# Fitting a minibinder to a DUF4332 domain

The target is a DUF4332 domain-containing protein from Planctomycetota, possibly just one domain of it: MVQWTLQSNACDVLSLGPRAAGRLATVGVRTVAELLAIKPQVAADQQFSAETIAAWQREAQLLLTMPLLPSNAARILAAIHMNSSERLLHSTPTQLIAEIESLWRDPNGPTWLASQEKPSVRAVCAWIGIAHQAHKSKAA

The starting design was a 70-residue minibinder: NEEDEFIKKVRELAKLYENGKEEEIDKVFEELVRLFSKNPKFRNFIYGLGLAPSEGIVDKFEEIIDEVAA

Structure prediction before any mutation:
């Protein structure tokens, strides 16, 4: 997928499975615009916490602004509460690496981390570089 | 000086890209970030190296070395 928009299907943008997609459909969320407008507390249930919904909102915001960002990068960055290309381009590699390592050490961290490889320093630098490219293209 | 040290590390990295040993490339890249990423002068060069695909990386190394040396 080359470029997402606010009208894109949120489940496609986030690559959500059928249970997560079913939850969003139940609360009336189909598009990215609708996902970003819902209050996480309203969308949350026993299976999907408000924090999970908020992380999906942050992930969608990242992918809208940085289409070159890999999906796993957007999910990891959303988990450390990154939500904009502006904040990412001003981050240092050392700062981001420390936050990502803290995420992996958190016993209450997202369960999907168990199947995810921790990103290399080179990958983190590439993600910051993607934010700079997105900013440079907009300014041109 | 710090610019000469940065250039030396970038040249070390460039030689590893020629040899194709991924594990060593990652280690040297991590060291480059540890030593130089706190200085804003070098951070943008480091981001460019992180993004560069294998096909264009040699040209990227030369571009960076020329810009830092100027």
């Amino acid at each position: 997928m080359v470029q997402w928009t606010l009208q894109s299907n949120a489940c496609d943008v986030l690559s959500l499975g059928p249970r997560a997609a079913g939850r969003l459909a139940t609360v009336g969320v189909r598009t990215v615009a609708e996902l970003l407008a819902i209050k996480p507390q309203v969308a949350a249930d026993q299976q999907f916490s408000a924090e999970t919904i908020a992380a999906w909102q942050r992930e969608a915001q990242l992918l809208l602004t940085m289409p070159l960002l890999p999906s796993n990068a957007a999910r990891i960055l959303a988990a450390i509460h990154m939500n904009s290309s502006e904040r990412l381009l001003h981050s240092t590699p050392t700062q981001l690496i420390a936050e990502i390592e803290s995420l992996w050490r958190d016993p209450n961290g997202p369960t999907w981390l168990a199947s995810q490889e921790k990103p290399s320093v080179r990958a983190v630098c590439a993600w910051i570089g993607i934010a700079h490219q997105a900013h440079k293209s907009k300014a041109a | 000086n710090e610019e000469d040290e940065f250039i030396k590390k970038v040249r070390e990295l460039a030689k590893l890209y020629e040899n194709g040993k991924e594990e060593e490339i990652d280690k040297v890249f991590e060291e480059l970030v540890r030593l130089f990423s706190k200085n804003p002068k070098f951070r943008n060069f480091i981001y460019g190296l992180g993004l560069a695909p294998s096909e264009g990386i040699v040209d990227k190394f030369e571009e960076i070395i020329d810009e830092v040396a100027a």

The site on the target is mostly helical. It takes in P93 and T94, a stretch from V121 to Q133, and the loop residues S91 and S120. At the start, the binder's Y17 on helix 1 and E22 and D26 on helix 2 made polar contacts with the target's R122, while F29, E30 and V33 lay against the surface nearby. From helix 3, Y47 and L51 covered much of the target between C125 and Q133.

Every structure and effect on binding described here was computed, and none was measured in an experiment. Each step made one mutation in the working design, meaning the best binder up to that point.

## Around the target's R122

The first step was I25→H, in helix 2, where the isoleucine only grazed the target's R122. The binder bearing it was predicted to engage the target about as tightly as the starting design. The histidine found no stable contact. Elsewhere, Y17 and E22 lost their links to R122, while the binder's A52 backbone gained a hydrogen bond to it and F29 reached the target's V121. These changes may have offset one another, and the mutation was not kept.

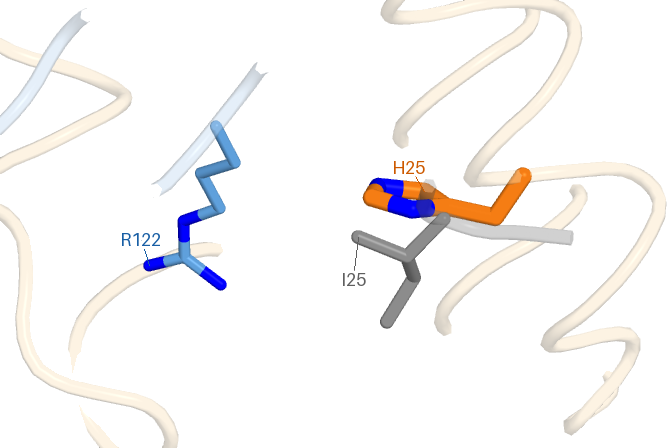
I25→H beside the target's R122, with the old side chain in gray, the new one in orange and target residues in blue. Dashes in these pictures mark polar contacts in a single prediction; some don't hold up in repeat predictions, and the text doesn't count them.

Next came F29→V, one turn along, replacing a ring that rested on the target's R122 and C125. The predicted consequence was a large loss. The complex could no longer be modelled with confidence, so there were no reliable new contacts to read. Valine is probably too short to fill the space the ring occupied.

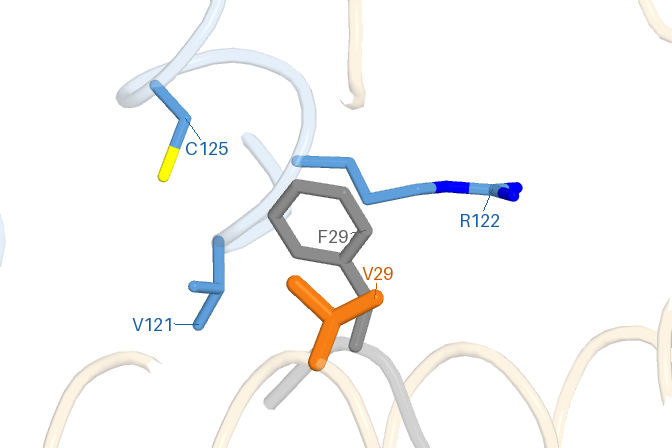
F29→V with the target's V121, R122 and C125.

The binder was then changed by Y17→E, removing a tyrosine that hydrogen-bonded to the target's R122. What followed in the model was weaker binding. Although a carboxylate looks like a natural partner for arginine, E17 made no lasting contact with the target. E22 also lost its salt bridge, while the A52 backbone picked up a hydrogen bond to R122. Glutamate may lack the reach or bulk this position needs, so the tyrosine stayed.

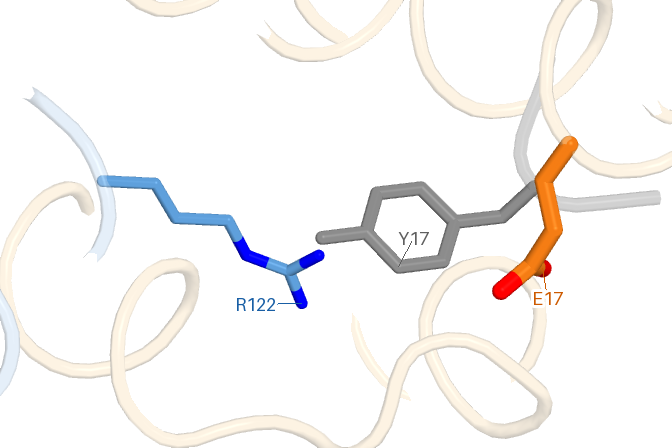
Y17→E and the target's R122.

## Along helix 3

R43→M replaced an arginine that leaned on the target's T92. The variant's predicted affinity came out ahead, and it became the working design. The methionine settled against the target's P93 instead. A flexible, uncharged side chain plausibly suits proline's nonpolar ring and costs less to shield from water than arginine does. The gain came even though F29 and I46 drew back from the target's C125, and Y47 from its G129.

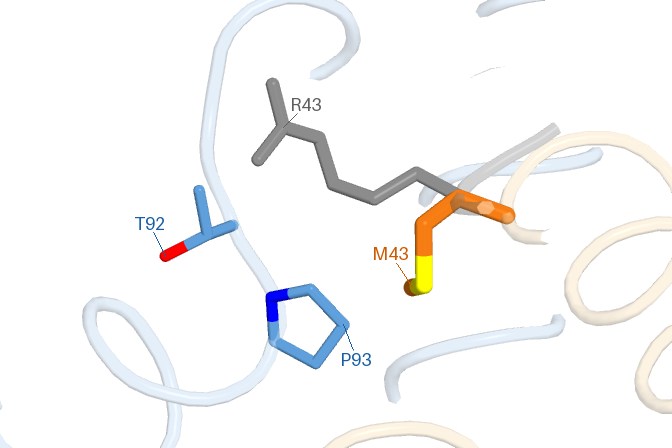
R43→M next to the target's T92 and P93.

G50→W altered a glycine that lay just within reach of the target's R122 and A126. This binder was predicted to hold the target less tightly than the working design. The tryptophan touched the target's L68, A126, G129, I130 and Q133, and hydrogen-bonded to the G129 backbone. I46 regained the target's C125, but L51 lost its I130. The large ring may have won its contacts by disturbing the fit of helix 3, and it was dropped.

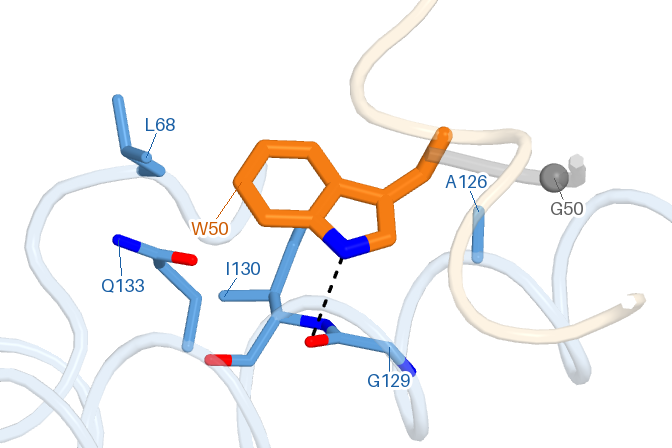
G50→W with the target's L68, A126, G129, I130 and Q133, the old binder laid onto the new pose.

N44→D put a negative charge on a residue that brushed the target's H132. It made no real difference to computed binding. The aspartate stayed just as loosely associated with the histidine, probably too peripheral for its charge to count, and N44 remained.

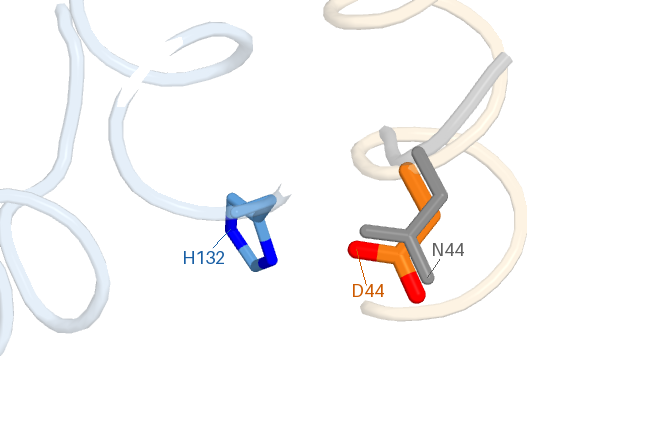
N44→D near the target's H132.

## The acidic residues of helix 2

With E22→D, the binder had a shorter acid in place of one that formed a salt bridge with the target's R122. No net effect on binding was predicted. Aspartate made the same bridge, suggesting enough flexibility here to absorb the loss of a methylene group. The working design kept its glutamate.

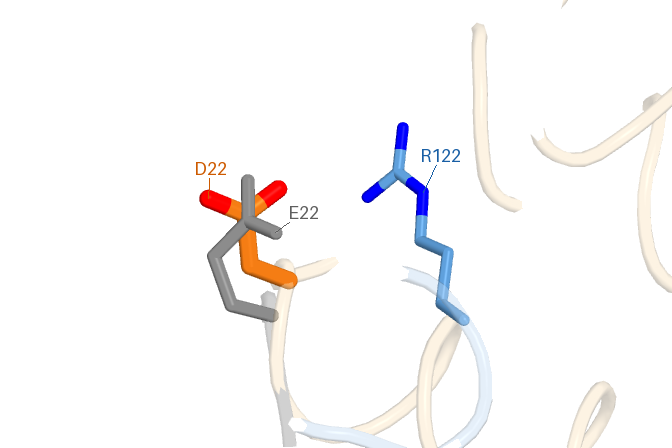
E22→D facing the target's R122.

D26→S replaced the other acid paired with the target's R122. Set against the working design, its modelled affinity fell behind. Serine only skimmed the target's S120, V121 and R122, and V33 slipped off V121, though F29 recovered its contact with the target's C125. The missing salt bridge is the likeliest cause, since a small neutral hydroxyl is a poor substitute for a carboxylate beside arginine. D26 was retained.

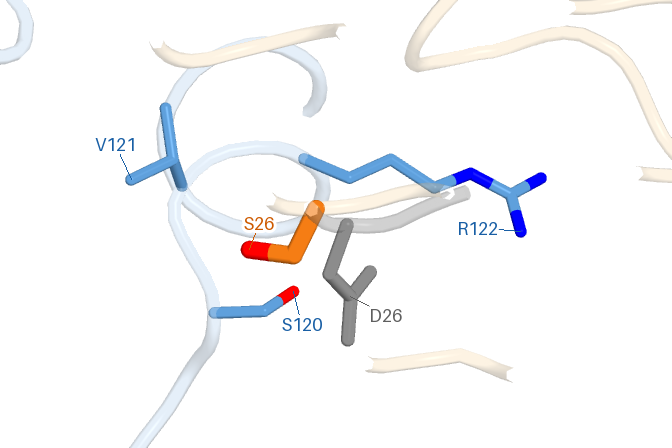
D26→S with the target's S120, V121 and R122.

## The two ends of helix 3

P40→E changed a proline at the start of helix 3 that had no persistent contact with the target. The variant was expected to bind about as tightly as the working design. Glutamate stayed clear of the target too, which fits a position outside the interface, and it was not carried forward.

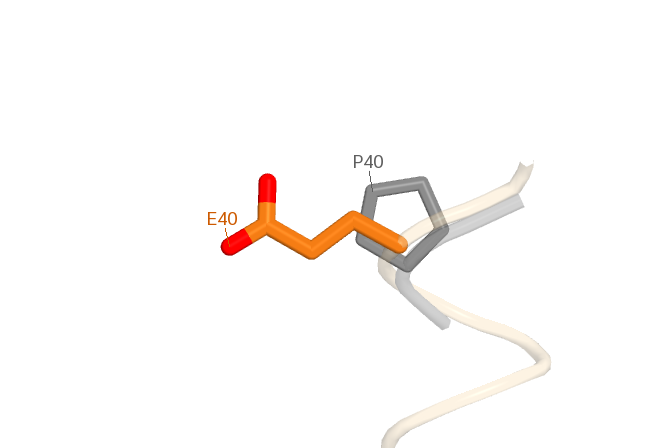
P40→E, with no target residue close enough to be drawn.

At the other end, G50→F placed a phenyl ring where glycine had made only glancing contact with the target's R122 and A126. The predicted result was a large loss of binding. The ring pressed against the target's R122, C125 and A126, and L51 again came away from the target's I130. As with tryptophan, bulk here seems to unseat the neighboring leucine, although the contacts don't settle why the smaller ring fared worse.

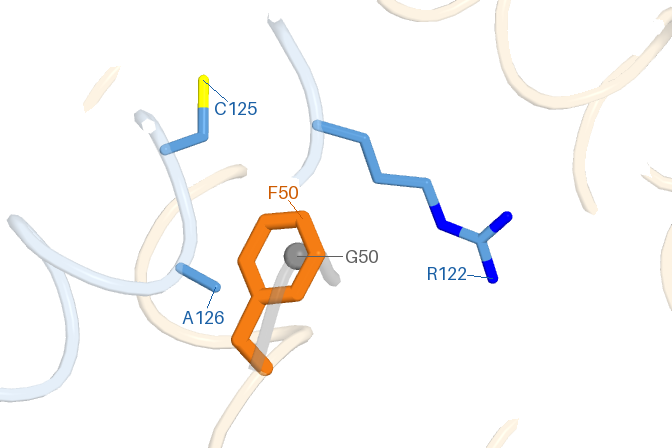
G50→F against the target's R122, C125 and A126.

G50→A gave the same glycine, close to the target's R122 and A126, a single methyl group. Predicted binding improved, and the alanine joined M43 in the working design. It nestled against the target's C125 and A126 without costing any contact elsewhere. The gap appears to have room for a methyl but to take an aromatic ring poorly. Alanine also favors a helix more than glycine does, which may have helped.

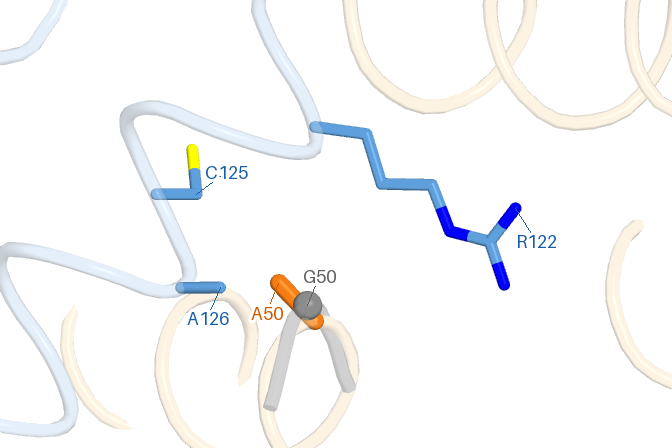
G50→A against the target's R122, C125 and A126.

## The three helices around V121, R122 and C125

By now the binder's I25 rested on the target's R122, and the next step was I25→D. Its computed affinity came out roughly even with the working design's. The aspartate formed a salt bridge with R122, but E22 lost its own. D26 gained contacts with the target's S120 and V121, including a hydrogen bond to the V121 backbone, while V33 left V121 and L51 left the target's Q133. The new acid seems to have traded one set of interactions for another, so I25 stayed.

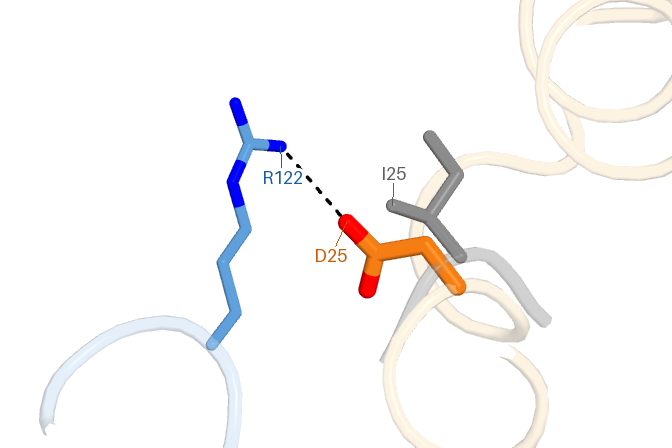
I25→D beside the target's R122.

E22→D was tried again, this time with A50 present, on a glutamate still paired with the target's R122. The binder was predicted to engage the target about as tightly as before. Aspartate once more preserved the salt bridge, so side-chain length again seemed unimportant, and E22 was left in place.

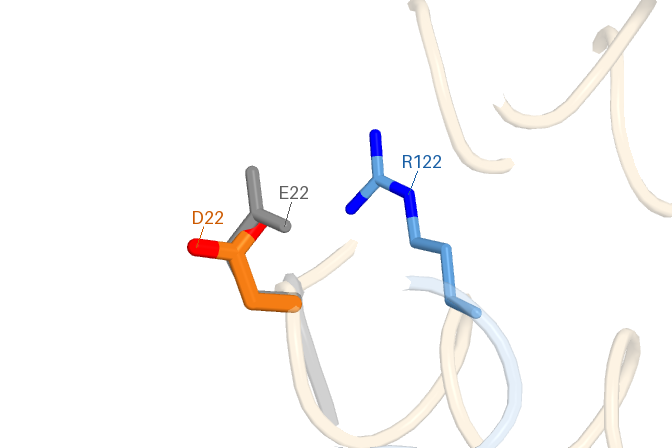
E22→D and the target's R122, in the binder carrying A50.

I46→W enlarged a helix 3 residue that made only marginal contact with the target's C125. In the model, binding suffered heavily. The tryptophan had no stable hold on the target, and the only other contact change was L51 gaining the target's A126. These contacts don't explain the loss. Perhaps the ring disturbed the packing of the binder's own helices, and the isoleucine was kept.

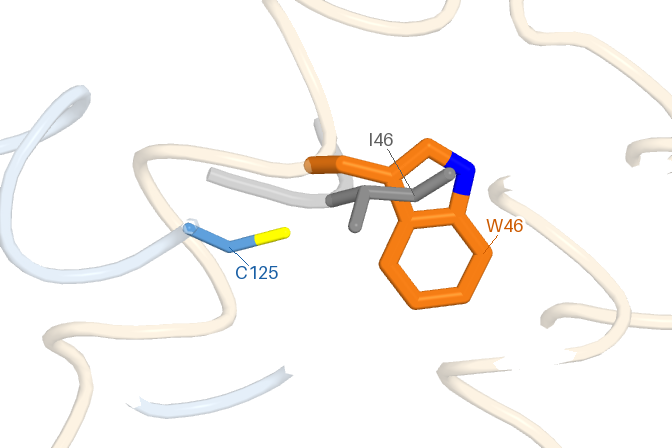
I46→W near the target's C125.

The binder was next changed by E30→G, removing a helix 2 side chain that lay against the target's V121. Predicted binding was essentially unaffected. Glycine hardly reached V121, while F29 gained the target's C125 and L51 its A126. Either the glutamate contributed little or those small adjustments made up for it, and the mutation was set aside.

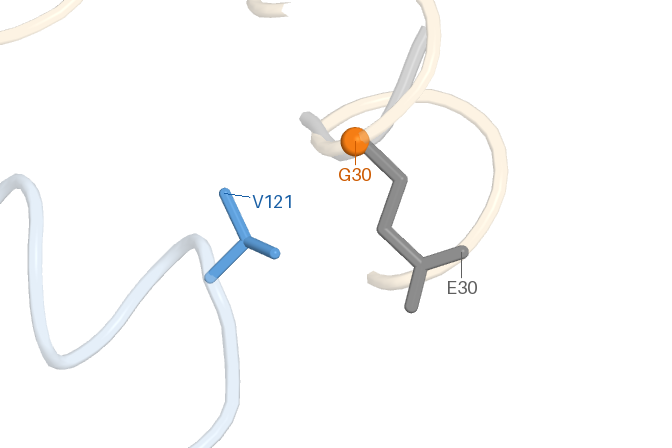
E30→G next to the target's V121.

Y17→F took away the hydroxyl from the helix 1 tyrosine that hydrogen-bonded to the target's R122. The variant's expected affinity was about level with the working design's. Phenylalanine lay against R122 instead, as aromatic rings often do with arginine. Together with the weaker prediction for glutamate, this suggests the ring matters more than the hydrogen bond. Y17 was retained.

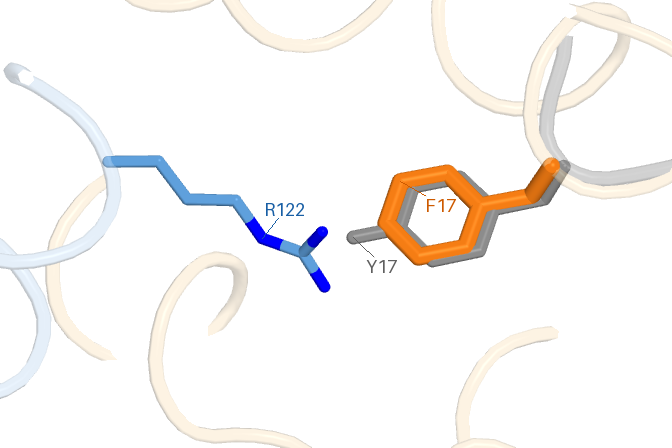
Y17→F and the target's R122.

E22→R reversed the charge of a residue salt-bridged to the target's R122. This binder was modelled to hold the target about as tightly as the working design. The arginine formed a bridge with the target's E117 instead. With partners of both signs in reach, position 22 can apparently use either charge, and the working design was unchanged.

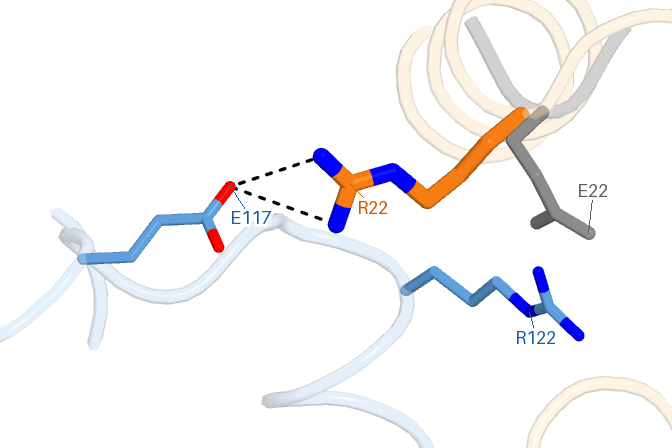
E22→R with the target's E117 and R122.

## What the target wants

The best design overall carried R43→M and G50→A. It was predicted to bind far better than the start, with a confidently modelled interface.

Its sequence was: NEEDEFIKKVRELAKLYENGKEEEIDKVFEELVRLFSKNPKFMNFIYGLALAPSEGIVDKFEEIIDEVAA

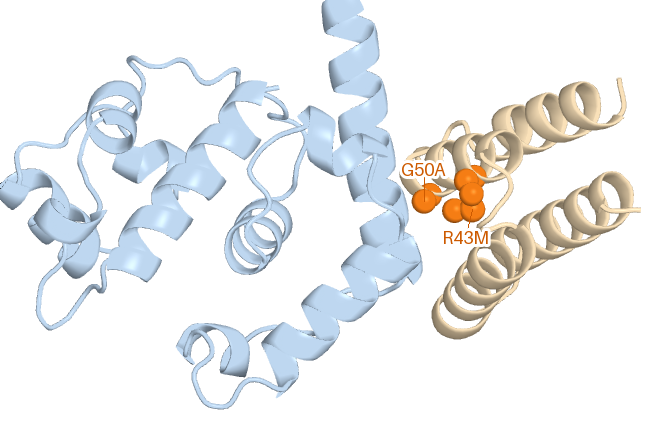
The final complex, with the target in pale blue, the binder in pale orange and the side chains that differ from the start as orange spheres.

Around the target's R122, the predictions favor a binder with an aromatic ring at 17, phenylalanine at 29 and an acid at 26. Position 22 is more forgiving, accepting either acid or an arginine paired with the target's E117. The substitutions tried at 25, 30, 40 and 44 made little difference.

Along helix 3, they favor a snug nonpolar fit, with methionine at 43 against the target's P93 and alanine at 50 against its C125 and A126. The binder's V33 also covers the target's P93 and V121, Y47 spans P93, C125, I128 and H132, and L51 meets G129, I130 and Q133. Those residues were never mutated, so their importance is inferred from contacts alone.

The changes the predictions disfavor are shrinking F29 to valine, trading D26 for serine, replacing the ring at 17 with an acid, and putting tryptophan at 46 or a bulky aromatic at 50.